Q: The target is a bacterial CdiI immunity protein domain-containing protein, with this sequence: MHADSLARELAGLISDYLVGELDFGSFEQAFVGLTWNAHQLGDASLDEVVKDIEHALVQSRAHVFNETEFRRWLTDALHKLAVRT

The starting minibinder is: MSEKVREEIRRKLTKAVLFFERGGEELLEKLEESLEKLKEEGKITDKFLEKILEGVKELFEEEGISYKEAERLAQRILEEAFEEEEEEEEEEQ

The two are predicted to dock like this:
Amino acid sequence: MHADSLARELAGLISDYLVGELDFGSFEQAFVGLTWNAHQLGDASLDEVVKDIEHALVQSRAHVFNETEFRRWLTDALHKLAVRT
Amino acid sequence: MSEKVREEIRRKLTKAVLFFERGGEELLEKLEESLEKLKEEGKITDKFLEKILEGVKELFEEEGISYKEAERLAQRILEEAFEEEEEEEEEEQ
């Protein structure tokens, strides 16, 4: 079972961004690689979080989200990951 | 084609197109590997694989494609591949 492990790694990645250890591009690149096969795990709550972060990344690239909104979406994602366990 | 496989491809193709500008060639390679594995497992046809790669390769070879245009192209590629797959599957009464 890898869903709990992936959720933990994703939470860590989000945290690294929020504390300033990763810039946006590094976070995006790591996120895409980390989640490439996430859907195959069959975990609906994890899949929802992955989709939320994809949306936030897209909206930030399009300058629809400013940094504050992007960080809020990541914080919400972190919360969702915490409650799924 | 099973719904599980269809959703896997949809999710990977969507991700590849959404992040094409940053991941270009690397994402194309990851997508190719994923599709080849599915073909080897008998889960998609060679024609379906070729259609998806053809569409994505066109996107990769064009410079200056906006993010909005990449999203539109991804949706078109998905729709065409699904339609072609349905035409090949003659599971009818």
């Amino acid at each position: 079972m890898h869903a709990d492990s992936l959720a933990r790694e994703l939470a860590g990645l989000i945290s690294d961004y929020l504390v300033g250890e990763l810039d946006f591009g590094s976070f995006e690149q790591a996120f895409v690689g980390l989640t490439w096969n996430a859907h195959q795990l069959g975990d609906a709550s994890l899949d929802e979080v992955v989709k939320d972060i994809e949306h936030a990344l897209v909206q930030s690239r399009a300058h629809v989200f400013n940094e504050t909104e992007f960080r809020r979406w990541l914080t919400d994602a972190l919360h969702k990951l915490a409650v799924r366990t | 084609m099973s719904e599980k496989v269809r959703e896997e491809i949809r999710r990977k193709l969507t991700k590849a197109v959404l992040f094409f500008e940053r991941g270009g060639e690397e994402l194309l390679e990851k997508l190719e590997e994923s599709l080849e594995k599915l073909k080897e497992e008998g889960k998609i046809t060679d024609k379906f694989l070729e259609k998806i790669l053809e569409g994505v390769k066109e996107l990769f070879e064009e410079e200056g494609i906006s993010y909005k245009e990449a999203e539109r192209l991804a949706q078109r590629i998905l729709e065409e591949a699904f339609e072609e797959e349905e035409e090949e599957e003659e599971e009818e009464q």

A: All structures and changes in binding here are computed predictions, not measurements.

Q: The first variant combines Lys12→Gln and Arg22→Lys in binder helix 1. Lys12 rests on the target's Trp36 and hydrogen-bonds to Asn37 and Gln40; Arg22 lies against the target's Gly25 and like-charged Arg61. What happens?

A: The pair is expected to hurt. No reliable binding arrangement emerges, so neither substitution can be singled out, and the starting design stays.

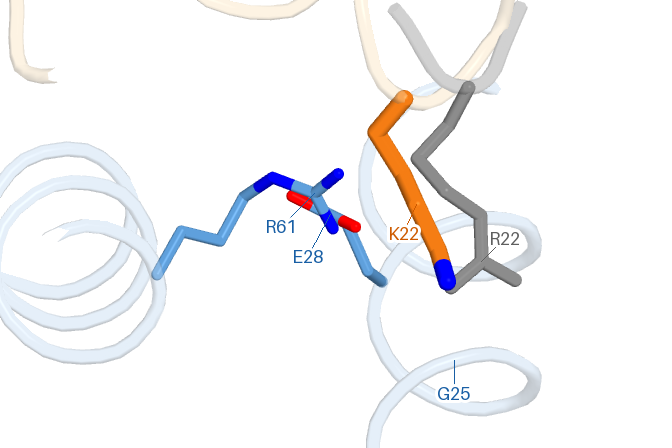
Arg22→Lys near the target's Gly25, Glu28 and Arg61, with the old side chain gray, the new one orange and target residues blue. Dashes in these pictures mark polar contacts in a single prediction; the text goes by what most predictions agree on, which may be fewer bonds.

Q: What about Lys15→Tyr? This helix 1 lysine touches the target's Val32 and Trp36, hydrogen-bonds to Thr35 and forms a salt bridge with Glu54.

A: It is predicted to be tolerated, without a gain, so Lys15 stays. Tyrosine keeps the packing and hydrogen-bonds to both Thr35 and Glu54, which may make up for the lost salt bridge.

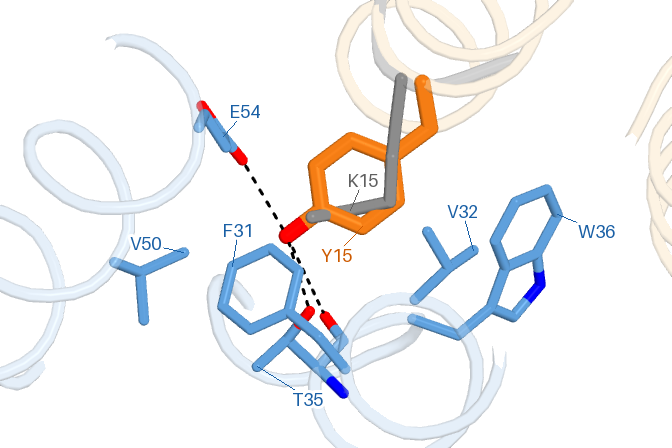
Lys15→Tyr among target residues including Val32, Thr35, Trp36 and Glu54.

Q: In binder helix 2, Ser34 hydrogen-bonds to the target's Trp36. How does Ser34→Gln fare?

A: It is computed to be unfavorable and is dropped. The binder's placement becomes uncertain; perhaps glutamine is too long to make the same bond.

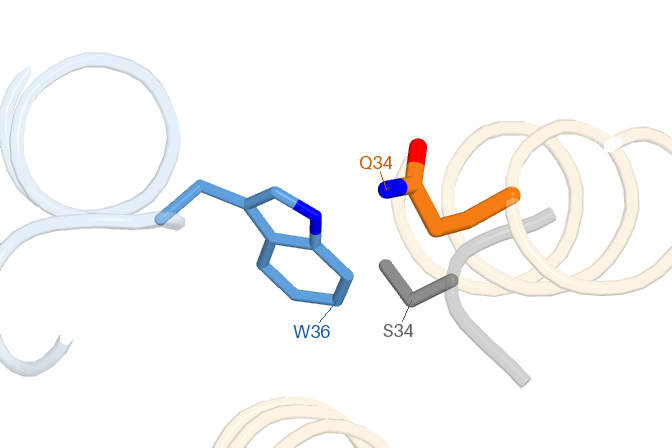
Ser34→Gln beside the target's Trp36.

Q: Next come Arg11→Met and Phe19→Tyr, both in helix 1. Arg11 lies against the target's His39 and Lys51 and forms salt bridges with Asp47 and Glu54. Phe19 contacts the target's Glu28, Val32, Glu54 and Leu57.

A: Together they are predicted to be damaging, leaving no dependable model of the complex. Methionine cannot form salt bridges, and tyrosine brings a hydroxyl to a partly hydrophobic patch. Either could be responsible, and neither is kept.

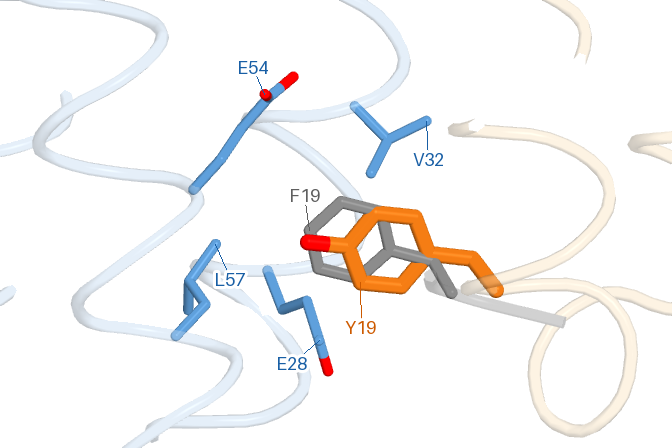
Phe19→Tyr with the target's Glu28, Val32, Glu54 and Leu57.

Q: And Glu7→Asp with Lys15→Phe? Glu7, early in helix 1, touches the target's His39, while Lys15 has its polar links to Thr35 and Glu54.

A: This variant is expected to hurt and is set aside, with no clear binding mode. Unlike lysine or tyrosine, phenylalanine cannot hydrogen-bond through its side chain. That may matter, though the shorter aspartate could also contribute.

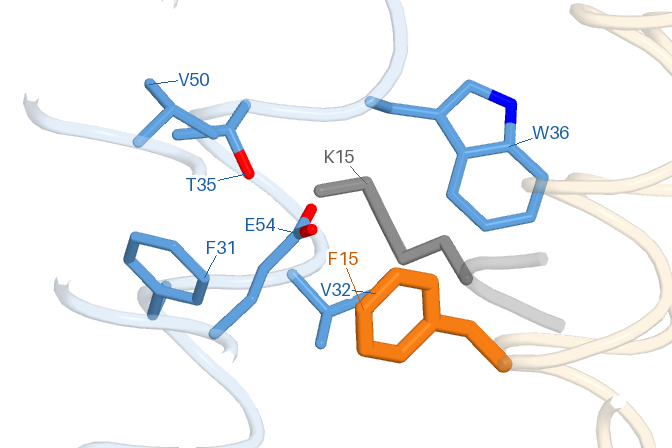
Lys15→Phe among target residues including Val32, Thr35, Trp36 and Glu54.

Q: Arg22 sits by the target's Gly25 and positively charged Arg61. What does Arg22→Ile do?

A: Predicted binding is about the same, so arginine remains. Isoleucine leans on Glu28 and Arg61 and removes the like-charge pairing, which suggests that this repulsion costs little.

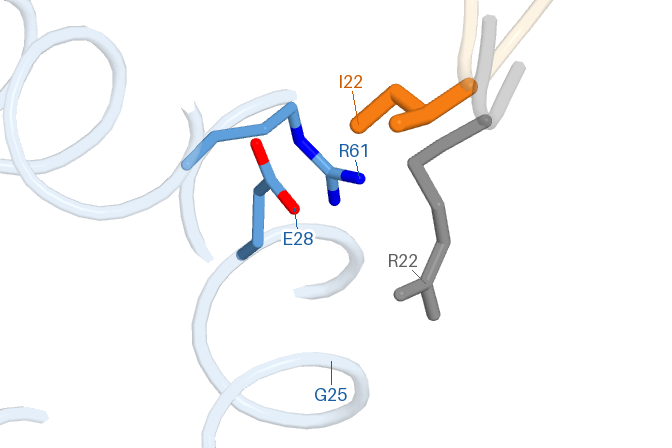
Arg22→Ile near the target's Gly25, Glu28 and Arg61.

Q: Lys30, in helix 2, lies against the target's Trp36. What about Lys30→Leu?

A: The substitution is computed to be unfavorable, and the binder has no well-defined position. Lysine's long, flexible chain may lie along the ring in a way that branched leucine cannot.

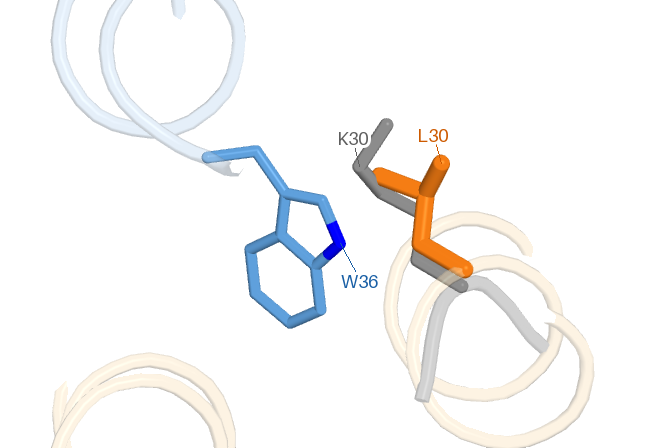
Lys30→Leu beside the target's Trp36.

Q: Its neighbor Leu31 also touches the target's Trp36. How does Leu31→His do?

A: It is predicted to be damaging, with no trustworthy complex to inspect. A polar ring may suit this hydrophobic contact poorly or disturb the binder's own packing. Leu31 stays.

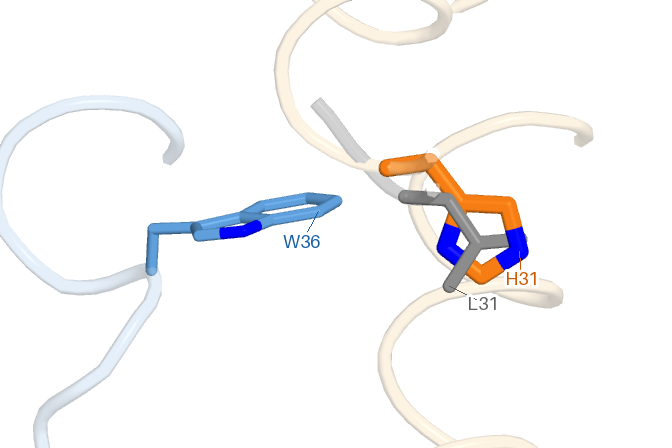
Leu31→His beside the target's Trp36.

Q: Back at the lysine lying on the target's Trp36, what about Lys30→Val?

A: Valine is expected to hurt, again leaving the placement unresolved. Both replacements are shorter, branched and uncharged, so lysine's reach or its charge may matter. It is retained.

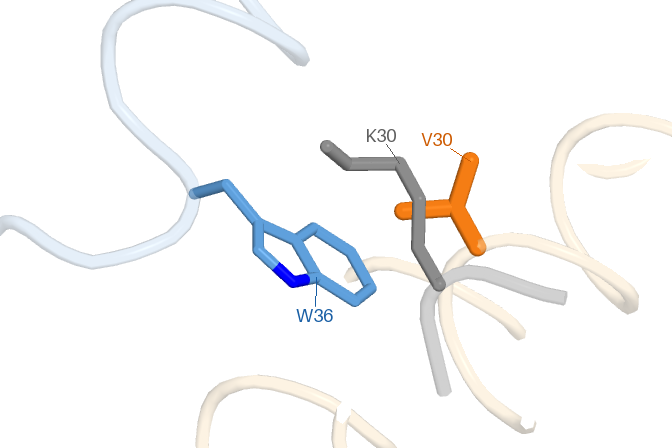
Lys30→Val beside the target's Trp36.

Q: Glu7 rests against the target's His39. What follows from Glu7→Ser?

A: The computed effect is neutral, and Glu7 stays. Serine hydrogen-bonds to His39, apparently an even trade for the packing. The binder's Arg10 and Arg11 also lose their like-charge approach to the target's Lys51, with no net benefit.

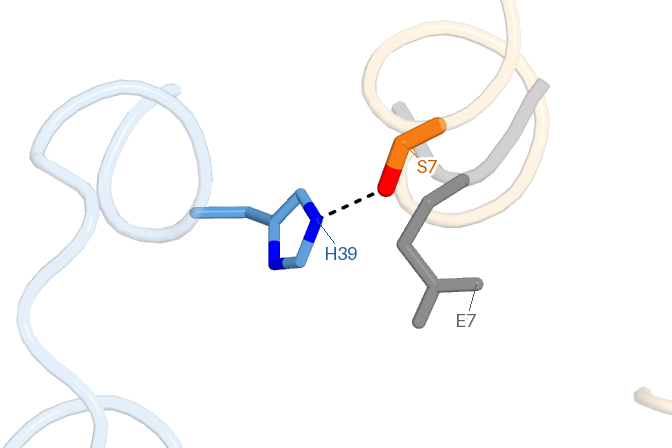
Ser replacing Glu7 beside the target's His39.

Q: Now Lys12→Phe, at the lysine that touches the target's Trp36 and hydrogen-bonds to Asn37 and Gln40?

A: This is predicted to be highly advantageous and becomes the best design so far. Phenylalanine packs against Trp36, His39 and Gln40, and a broad ring probably covers this aromatic-rich surface well enough to outweigh the lost hydrogen bonds. Nearby, the binder's Glu8 gains a backbone hydrogen bond with His39, and Lys15 bonds to the backbone of the target's Thr35.

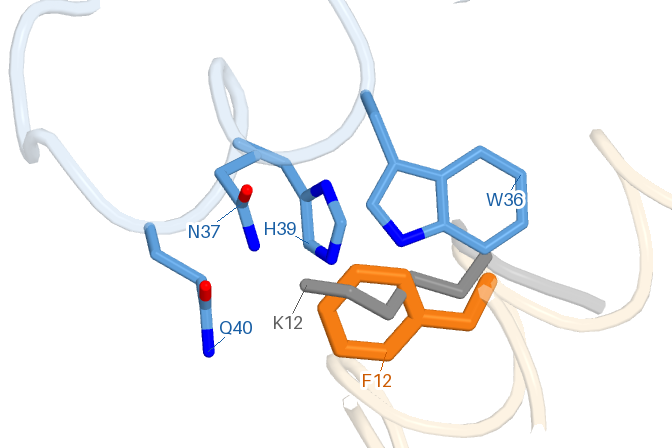
Lys12→Phe with the target's Trp36, Asn37, His39 and Gln40.

Q: With Phe12 in place, what about Phe19→Tyr plus Glu26→Ala? Phe19 contacts the target's Glu28, Val32, Glu54 and Leu57, while Glu26 in helix 2 only grazes Gln29.

A: The combination is computed to be unfavorable and is discarded. Tyr19 keeps Glu28 and Val32 but loses Glu54 and Leu57, and Ala26 makes no lasting contact. The hydroxyl may push the ring out of place, although tyrosine never appears without a second substitution.

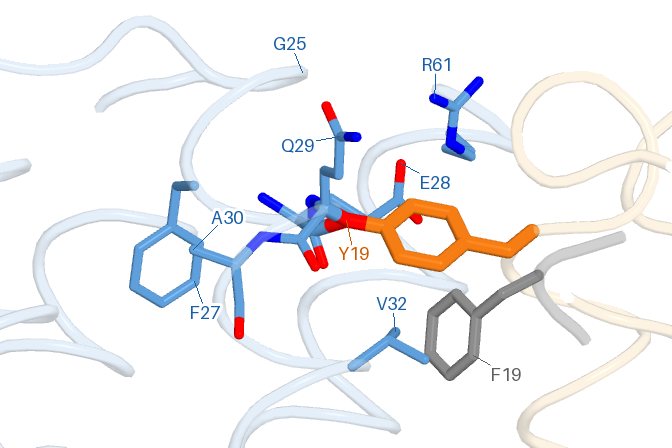
Phe19→Tyr near target residues including Glu28, Gln29 and Val32.

Q: Leu27, in helix 2, just brushes the target's Val32 and Trp36. What does Leu27→Ile bring?

A: It is expected to help and joins Phe12 in the best design so far. Isoleucine packs against Trp36, while the binder's Leu31 loses that contact. Lys15 now touches the target's His39, and Tyr67 in binder helix 4 packs against and hydrogen-bonds to Glu54. The different branching may seat the helices better.

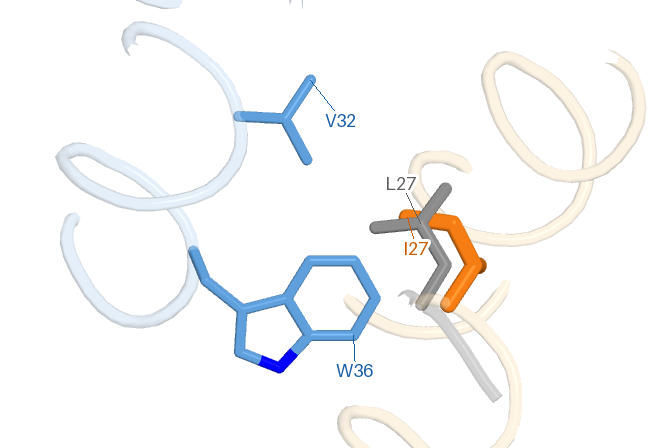
Leu27→Ile near the target's Val32 and Trp36.

Q: Ser66, in a binder loop, has only a glancing contact with the target's Val58. And Ser66→Thr?

A: No real change is predicted, so serine stays. Threonine makes no consistent contact, probably because this position is peripheral.

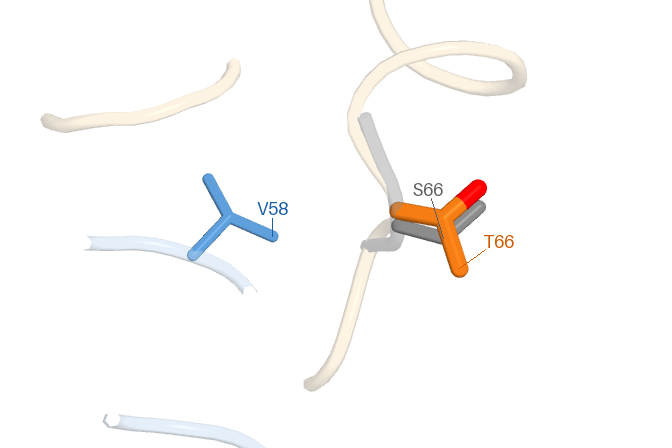
Ser66→Thr near the target's Val58.

Q: Lys15 now hydrogen-bonds to the target's His39 and the backbone of Thr35 and Trp36, and packs against Trp36, His39 and Glu54. What about Lys15→Arg?

A: It is predicted to be severely damaging relative to the best design so far, and Lys15 is kept. Arginine forms a salt bridge with Glu54 but loses the Thr35 bond. The binder's Glu8 also loses its backbone bond with His39, Phe12 leaves Gln40, and Phe19 leaves Glu54. A new salt bridge from the binder's Glu21 to the target's Arg61 does not compensate. Since tyrosine was tolerated earlier, arginine's bonding geometry is a likelier cause than bulk alone.

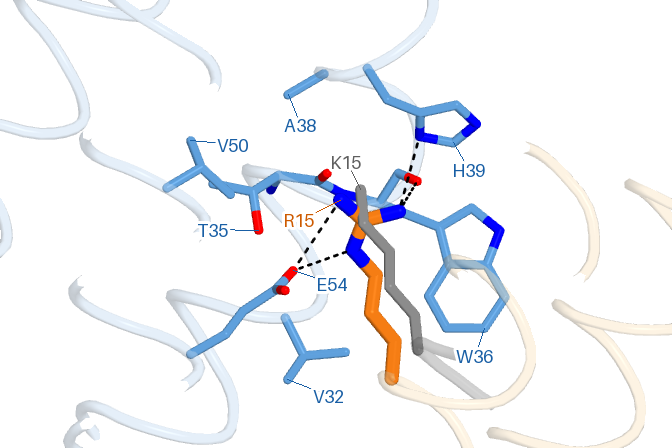
Lys15→Arg among target residues including Thr35, Trp36, His39 and Glu54.

Q: How about Leu18→Ile with Gly64→Ile? Leu18 in helix 1 rests on the target's Val58, and the loop residue Gly64 has no regular target contact.

A: The pair is computed to be favorable and is carried forward. Ile18 keeps the Val58 contact, and Ile64 skims the same residue. Phe12 adds the target's Asn37, Phe19 adds Phe31, and Lys15 forms a salt bridge with Glu54 while giving up hydrogen bonds to Trp36 and His39. A small shift in the fit may explain the gain, but neither substitution can be credited alone.

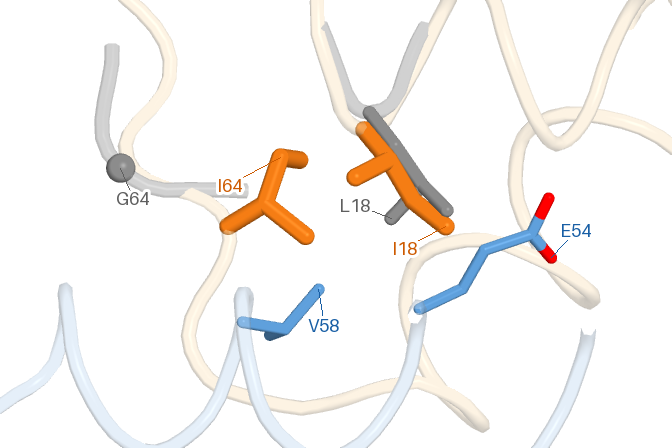
Leu18→Ile and Gly64→Ile with the target's Glu54 and Val58.

Q: What of Glu8→Asn with Ser66→Thr? Glu8 in helix 1 has a backbone hydrogen bond with the target's His39, and Ser66 lightly touches Val58 and Gln59.

A: They are predicted to be tolerated, with no advantage, and are not adopted. Asn8 keeps the backbone bond and adds another to His39, while Thr66 stays marginal. The contacts do not explain why the extra bond brings nothing.

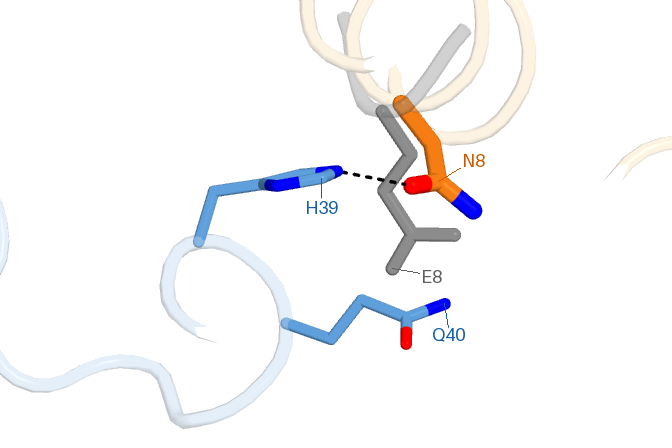
Glu8→Asn near the target's His39 and Gln40.

Q: Which design is best overall?

A: The one carrying Lys12→Phe, Leu18→Ile, Leu27→Ile and Gly64→Ile. It is predicted to bind far better than the start, with a confidently modelled interface. Its sequence is: MSEKVREEIRRFLTKAVIFFERGGEEILEKLEESLEKLKEEGKITDKFLEKILEGVKELFEEEIISYKEAERLAQRILEEAFEEEEEEEEEEQ

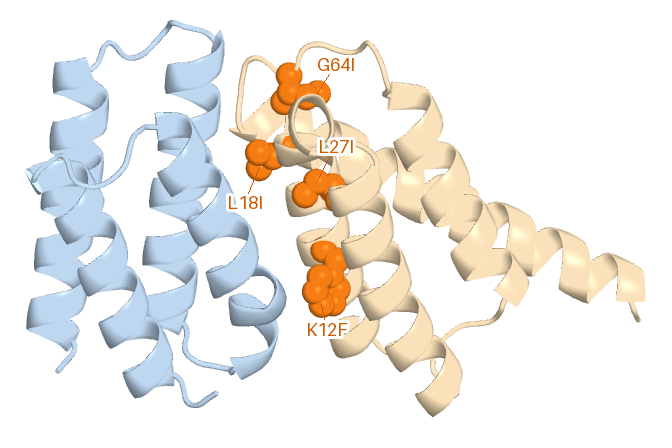
The final complex, with the target pale blue, the binder pale orange and side chains that differ from the start as orange spheres.

Q: What does this target want from a binder?

A: The predictions favor close packing around the target's Trp36 and His39, above all by phenylalanine at binder position 12. Helix 2 does best with isoleucine at 27, lysine at 30, leucine at 31 and a small hydrogen-bonding serine at 34.

Along helix 1, the favored design has Arg11 pairing with the target's Asp47, Lys15 linking Thr35 and Glu54, and Phe19 on the hydrophobic patch of Phe31, Val32 and Leu57. Ile18 covers Val58, with its benefit seen only alongside Ile64, and Tyr67 hydrogen-bonds to Glu54. Binder positions 7, 8, 22 and 66 accept some substitutions without gain.

The predictions argue against arginine at 15, leucine or valine at 30, histidine at 31 and glutamine at 34. Tyrosine at 19 is also suspect, though that evidence comes only from paired substitutions.